# Editing a nanobody against a Marispirochaeta zinc/iron-chelating domain protein

The starting design was a 114-residue nanobody with no settled position on its target, a zinc/iron-chelating domain-containing protein from Marispirochaeta. All structures and effects on binding described here were computed predictions, not measurements.

Target: MERLLRILPERARKAEKDQTKYLRRLRDKNPKKLDEMFRRLHDEVFADIDCLDCANCCKTISPRFKKRDIERIAGHLNMHPKTFRLTYLEIDEDDDWVLKKLPCPFLGEDNYCSIYEVRPKACIEYPHTNVKNMRGHLVIARKNLSVCPAVFEIVERLRKEYPL

Starting nanobody: DVQLQESGGGLVQAGGSLRLSCAASGSISSFKMMGWWRQAPGKEREFVARILKNGNTLLADSVKGRFTISIDSAENTLALQMNRLKPEDTAVYYCFALKKKRYWGQGTQVTVSS

Predicted structure:
Amino acid sequence: MERLLRILPERARKAEKDQTKYLRRLRDKNPKKLDEMFRRLHDEVFADIDCLDCANCCKTISPRFKKRDIERIAGHLNMHPKTFRLTYLEIDEDDDWVLKKLPCPFLGEDNYCSIYEVRPKACIEYPHTNVKNMRGHLVIARKNLSVCPAVFEIVERLRKEYPL
Amino acid sequence: DVQLQESGGGLVQAGGSLRLSCAASGSISSFKMMGWWRQAPGKEREFVARILKNGNTLLADSVKGRFTISIDSAENTLALQMNRLKPEDTAVYYCFALKKKRYWGQGTQVTVSS
């Protein structure tokens, strides 16, 4: 895992143009089996990659926290939602609640989330490569190419199996 | 419910070794992760080591090169081999296992004398 994470930024930079073009063409073509292709590749790649080994998303990016997330998490922590926001969150340029600091304060040293049972919806769905309507999630996949080695591998295998 | 029982703690001289064991009520193969945390008097719990279902390990920097974590599937136990022990390693050592949530054992005392 450490080697994959060390080389991922350069691999993603070198492949960015080709992957961006590919994902755009894939969105436009919208093959009938798009969701199935992603689900199969997701399952294959995650057979070899474990997020407990990696945790790069928790270390380097923030999920979006919705009002429901904030209320649920604050309740779990026995905090008022306002106190939770003031302690952990800030508003970004898109008016979304995001973490003030990275790495995520809830990531334990064992790479396990201390609020896993109540984590934000964005964390539950991450990396969004095995969901319904994958056509609508290709922009998210593109953004995750430099963050998640699993997403990078899924897209590279897809480009080889289904060239456009 | 998961029940975890630690054993192998005790008093040891600095530079010595101990091997902790953790028995689980149920197949160890069903857990996503198992590991060890420790708590010294007056301090918060501190991560020591964990092992994933796929066999990959992670150790705290303070114990790397001295401690080894392993699973014995035949005995259905988690082990922590602790070598070159220091007085700073003195703590109650807690086994944990992750299934739907993290379960904790009762703890076992390790005391390292100078």

Numbering runs sequentially along each chain rather than following an antibody scheme. Each step edited the best design so far, called the reference.

## Step 1: M33F, R50K

The M33F, R50K variant was predicted to engage the target less strongly than the reference did. It put an aromatic ring in CDR1 and exchanged a CDR2 guanidinium for an amine, keeping the charge. Neither design docked convincingly, so contacts could not explain the loss.

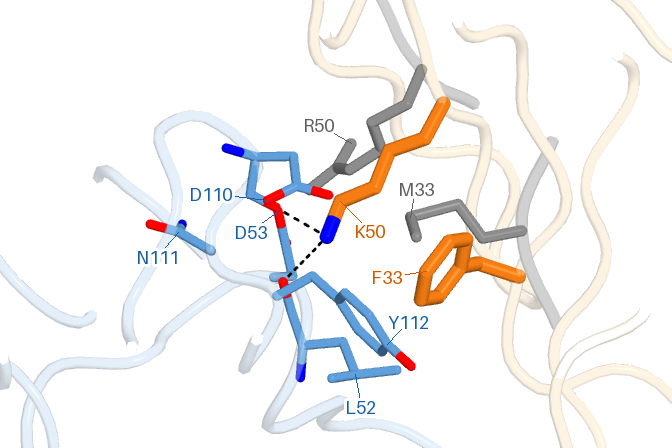
R50K and M33F, old side chains gray and new ones orange, with target Leu52, Asp53, Asp110 and Tyr112 in blue. Here and below, any dashes link polar atoms that lie close in one sampled model; the text follows the consensus of the predictions, so the two can differ.

## Step 2: K32R, L98R

With K32R and L98R, modelled binding deteriorated. The CDR1 edit conserved a positive charge, while the CDR3 edit added one in place of a hydrophobic side chain. The nanobody still found no definite seat, and the two effects could not be separated.

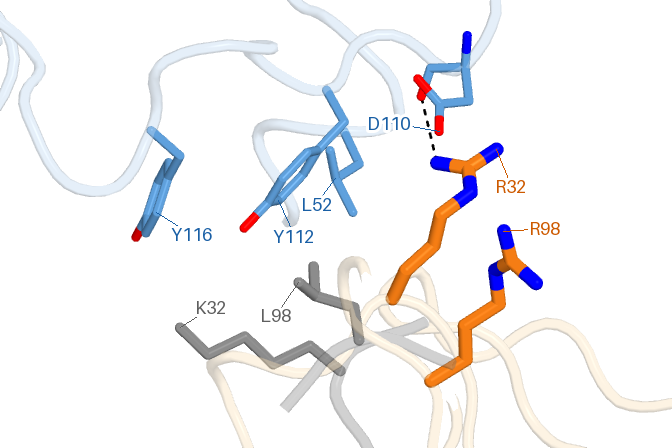
K32R and L98R, with target Leu52, Asp110, Tyr112 and Tyr116.

## Step 3: R50K, L58G

The binder bearing R50K and L58G was expected to hold the target less well than the reference. Both edits lay in CDR2, where glycine removed a side chain and may have loosened the backbone, though there was no reliable complex to check this against.

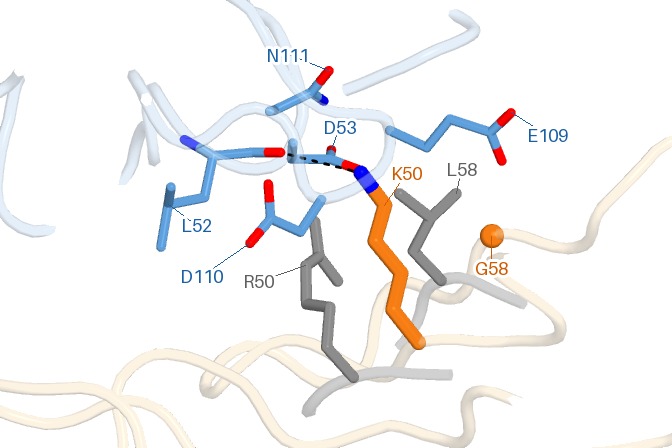
R50K and L58G, with target Leu52, Asp53, Glu109 and Asp110.

## Step 4: R50K, L52M

Pairing R50K with L52M was computed to be unfavorable. A more flexible hydrophobic residue in CDR2 left the placement unresolved. Every variant carrying binder Lys50 had now lost ground, which suggested a preference for arginine, although that edit was never made alone.

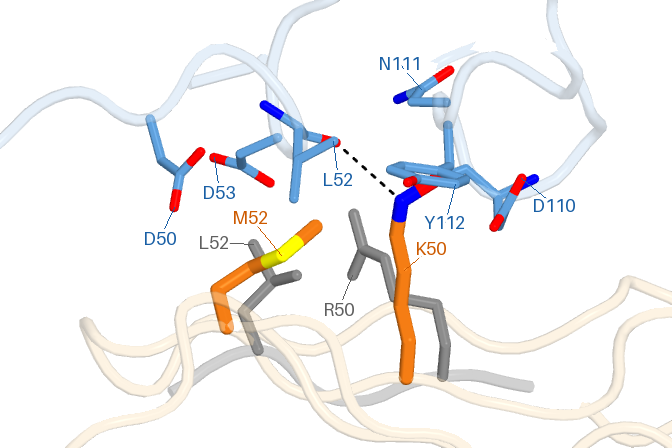
R50K and L52M, with target Asp50, Leu52, Asp53 and Asp110.

## Step 5: R50S, N56R, L58P, F96V

The variant combining R50S, N56R, L58P and F96V engaged the target more weakly than the reference in the prediction. It moved a positive charge along CDR2, introduced a proline there and removed a ring from CDR3. No trustworthy interface emerged to show which change mattered.

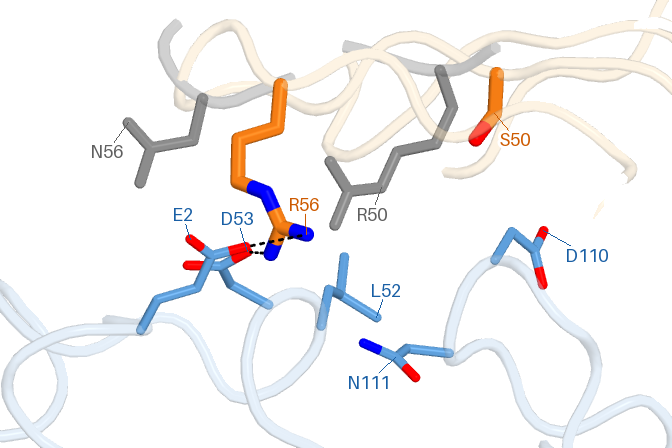
N56R and R50S, with target Glu2, Leu52, Asp53 and Asp110.

## Step 6: L58P, L98S

Predicted binding fell with L58P and L98S. Leucines gave way to a rigid proline in CDR2 and a small polar serine in CDR3. The docking remained too uncertain to interpret, and the starting design stayed the reference.

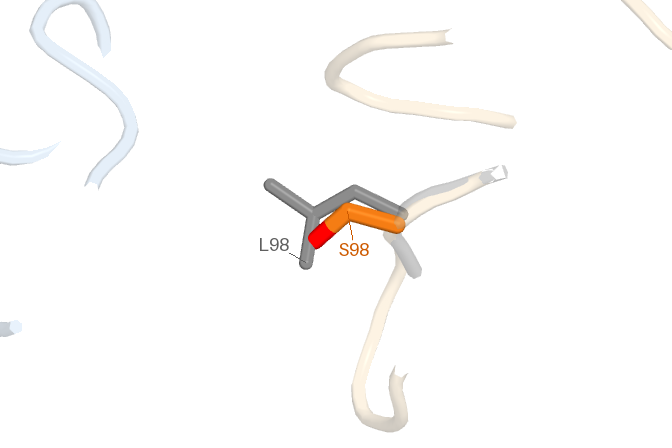
L98S, with the old binder laid onto the new pose and no target residue near enough to draw.

## Step 7: N56V, L98V

The binder bearing N56V and L98V was predicted to hold the target better than the reference, and took its place. The nanobody now had a defined seat: Val98 in CDR3 rested against target Tyr112, while Val56 in CDR2 only grazed target Asp53. A compact hydrophobic side chain plausibly suited the tyrosine ring, but the valines arrived together, so neither could take sole credit.

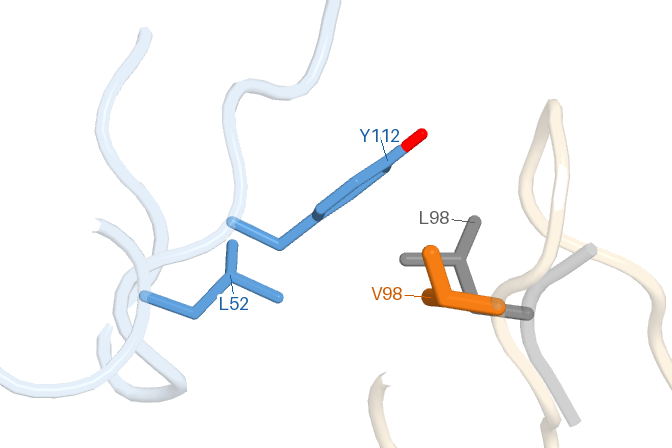
L98V, with target Leu52 and Tyr112.

## Step 8: L52Q, L58M, V98P, R102Y

Together, L52Q, L58M, V98P and R102Y were computed to be strongly unfavorable. In the reference, binder Leu52 lay against target Leu52 and Asp53, and binder Leu58 brushed target Glu109 and Asp110. Binder Val98 and Arg102 both leaned on target Tyr112, with the arginine also forming a salt bridge to target Asp110. The variant lost its defined placement, perhaps because it gave up that charge pair while disturbing the packing nearby.

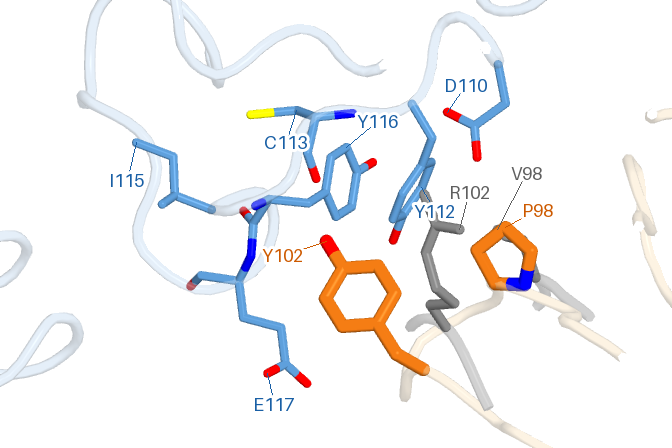
R102Y and V98P laid onto the earlier design's pose, with target Asp110, Tyr112, Tyr116 and Glu117.

## Step 9: L58Q, R102K

The L58Q, R102K variant was predicted to engage the target far less strongly than the reference did, and could no longer be placed reliably. Binder Leu58 had made only glancing contact, whereas Arg102 had held target Asp110 and Tyr112. Lysine kept the charge but lacked the flat guanidinium that pairs well with carboxylates and rings. That seemed the likelier cause, though L58Q could have contributed.

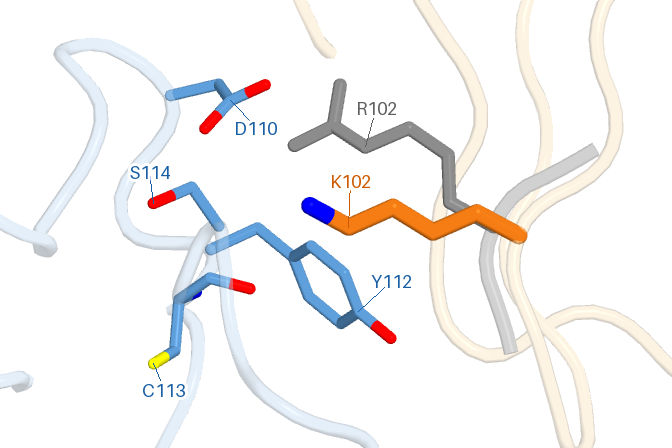
R102K laid onto the earlier design's pose, with target Asp110, Tyr112, Cys113 and Ser114.

## Step 10: K32R, K101L

With K32R and K101L, modelled binding improved, and both edits were carried forward. In CDR1, Arg32 kept the lysine's contact with target Leu52 and added a salt bridge to target Asp50. In CDR3, Lys101 had touched target Glu117 without forming a salt bridge; leucine kept that contact and also met target Tyr116, a reasonable partner for a nonpolar side chain.

Elsewhere, binder Val98 reached target Leu52, and binder Arg102 gained a backbone hydrogen bond with target Tyr112. These gains apparently outweighed the loss of a hydrogen bond from binder Arg50 to the backbone of target Asp110.

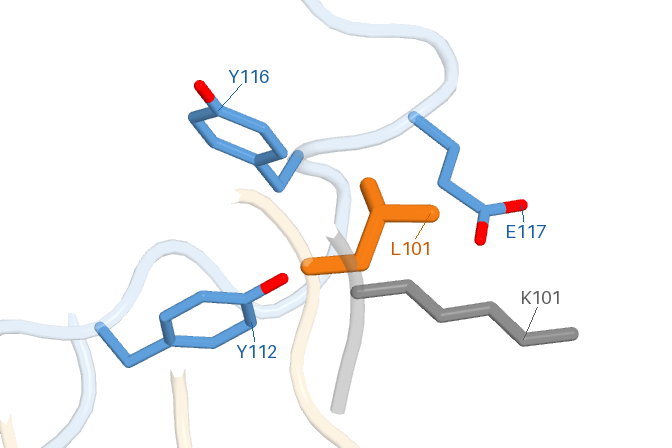
K101L, with target Tyr112, Tyr116 and Glu117.

## Step 11: L52M, V56N, L58V, K99T

The binder bearing L52M, V56N, L58V and K99T was expected to grip the target better, and became the reference. Binder Leu52 had been touching only target Asp53, whereas methionine spread across target Asp50, Leu52 and Asp53. The restored Asn56 turned valine's glancing contact with that Asp53 into packing and a hydrogen bond. The same aspartate gained a salt bridge from binder Arg50 and a hydrogen bond from binder Asn54.

Binder position 58 gave up its faint contact with target Glu109, and position 99 had no persistent partner before or after. The benefit therefore probably came from CDR2 closing around the aspartate, though no edit was isolated.

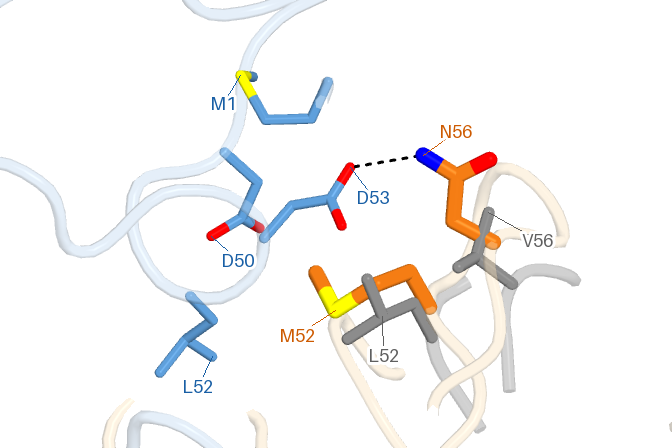
L52M and V56N, with target Met1, Asp50, Leu52 and Asp53.

## Step 12: F96K, V98Y

F96K with V98Y proved highly unfavorable in the prediction. In CDR3, Phe96 had lain against target Asp110, and Val98 against target Leu52 and Tyr112; the variant had no dependable pose. Lysine might have seemed a natural partner for the aspartate, but the ring's packing may have mattered more, or tyrosine may have been too bulky for valine's place.

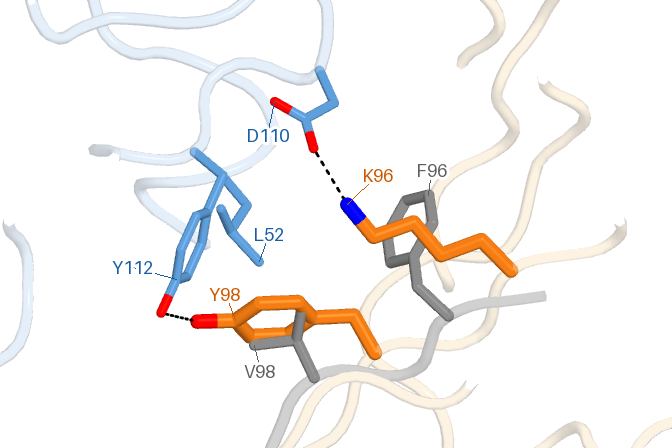
V98Y and F96K, with target Leu52, Asp110 and Tyr112.

## Step 13: R32I, R50N, L101F, R102I

The R32I, R50N, L101F, R102I variant was modelled as engaging the target far more weakly than the reference. Binder Arg32, Arg50 and Arg102 had formed salt bridges with target Asp50, Asp53 and Asp110, respectively. Stripping those charges opposite an acidic surface probably explained why the docking became uncertain, and it obscured any effect of binder Phe101 where leucine had met target Tyr116 and Glu117.

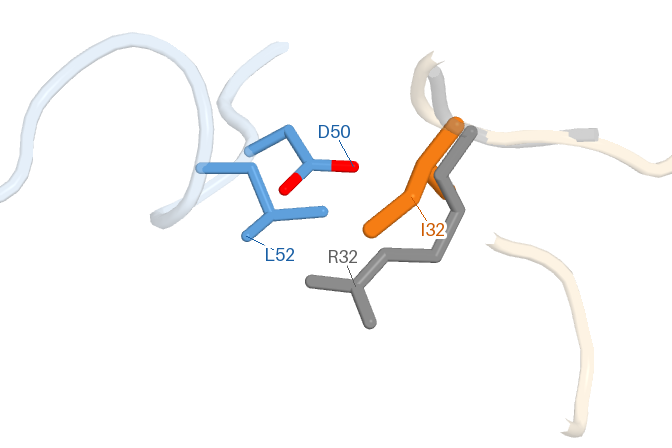
R32I laid onto the earlier design's pose, with target Asp50 and Leu52.

## Step 14: R50Q, F96M

Predicted binding deteriorated sharply with R50Q and F96M. Binder Arg50 and Phe96 had both pressed against target Asp110, and the arginine had also paired with target Asp53. Glutamine kept polarity without charge, and methionine kept hydrophobicity without a ring. Together they were apparently too poor a substitute to maintain a defined pose.

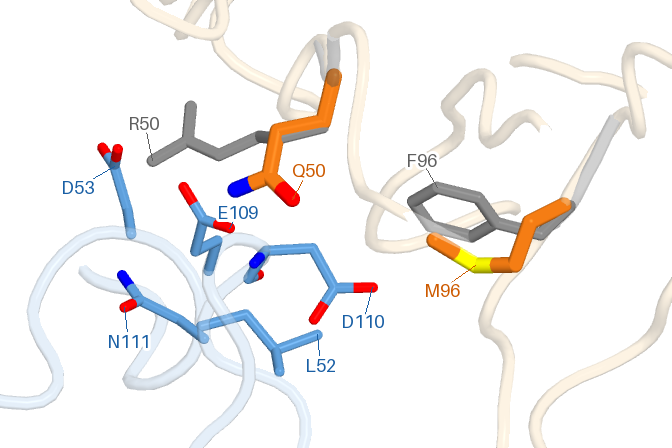
R50Q and F96M laid onto the earlier design's pose, with target Leu52, Asp53, Glu109 and Asp110.

## Step 15: R32E, M52L, N54S, L101T

The binder bearing R32E, M52L, N54S and L101T was expected to hold the target much less well than the reference. It stayed docked, but Glu32 now set a negative charge beside target Asp50, probably turning attraction into repulsion. Binder Leu52 reached only target Asp53, and binder Ser54 lost the asparagine's hydrogen bond to it.

Binder Thr101 traded packing against target Tyr116 and Glu117 for a hydrogen bond to the glutamate. Packing also disappeared between binder Asn56, Val98 and Lys100 and target Asp53, Leu52 and Tyr116, respectively.

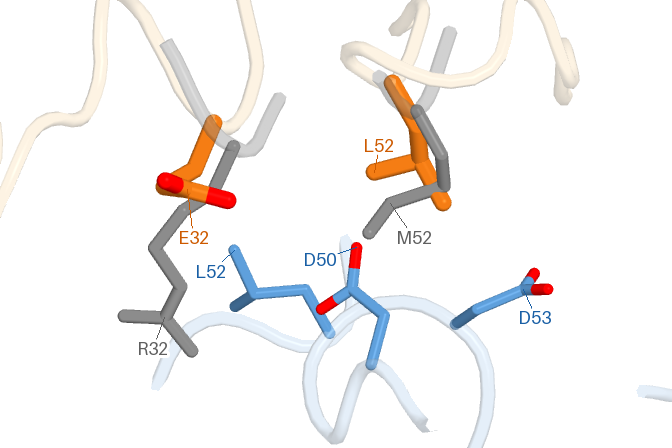
M52L and R32E, with target Asp50, Leu52 and Asp53.

## Step 16: R50Y, N54A, F96V, R102V

The combination of R50Y, N54A, F96V and R102V was computed to be very unfavorable. It removed the side chains behind the salt bridges to target Asp53 and Asp110, along with an amide bonded to the former and a ring lying against the latter. No convincing placement survived, consistent with these aspartates serving as anchors.

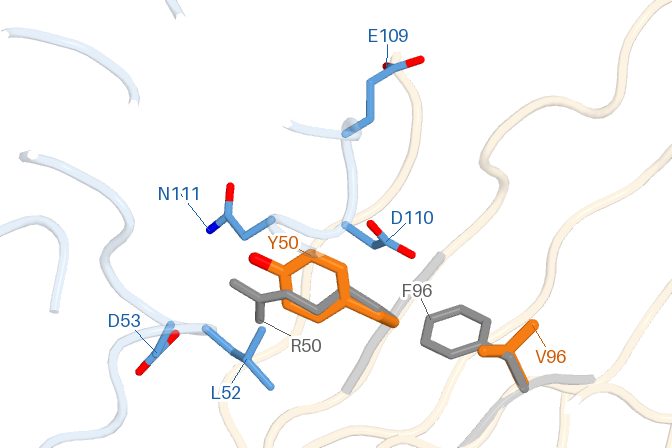
R50Y and F96V laid onto the earlier design's pose, with target Leu52, Asp53, Glu109 and Asp110.

## The final design and what the target wants

The best design came from step 11 and differed from the start by K32R, L52M, L58V, L98V, K99T and K101L, position 56 having returned to asparagine. Its predicted binding was far better than the starting design's, although confidence in the interface was only moderate.

Final nanobody: DVQLQESGGGLVQAGGSLRLSCAASGSISSFRMMGWWRQAPGKEREFVARIMKNGNTVLADSVKGRFTISIDSAENTLALQMNRLKPEDTAVYYCFAVTKLRYWGQGTQVTVSS

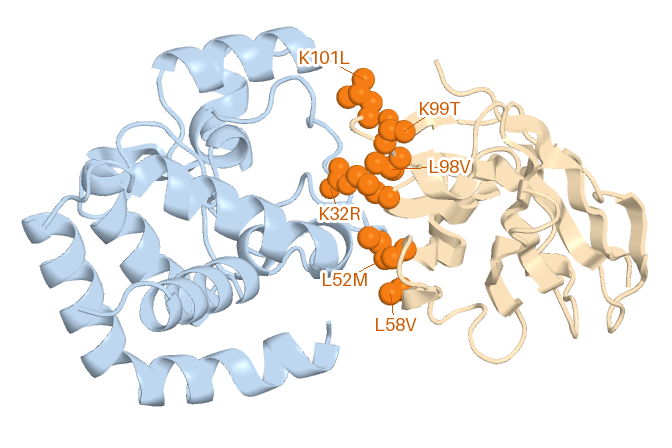
The whole final complex, target pale blue and binder pale orange, with side chains that differ from the start as orange spheres.

The predictions favored a binder that met this acidic surface with positive charge and hydrogen bond donors. Arginines at binder positions 32, 50 and 102 paired with target Asp50, Asp53 and Asp110, while asparagines at 54 and 56 bonded to target Asp53. Binder Met33, Phe96 and the framework residues Trp37 and Phe47 surrounded target Asp110, with the tryptophan donating a hydrogen bond.

Between the charges, the predictions favored modestly sized hydrophobic side chains: methionine at binder position 52 across target Leu52 and the nearby aspartates, valine at 98 against target Leu52 and Tyr112, and leucine at 101 against target Tyr116. They argued against an acidic residue at binder position 32, against replacing Arg50, Phe96 or Arg102 even conservatively, and against bulky, polar or proline residues at 98. Because every step combined edits, these preferences remained inferences at any single position.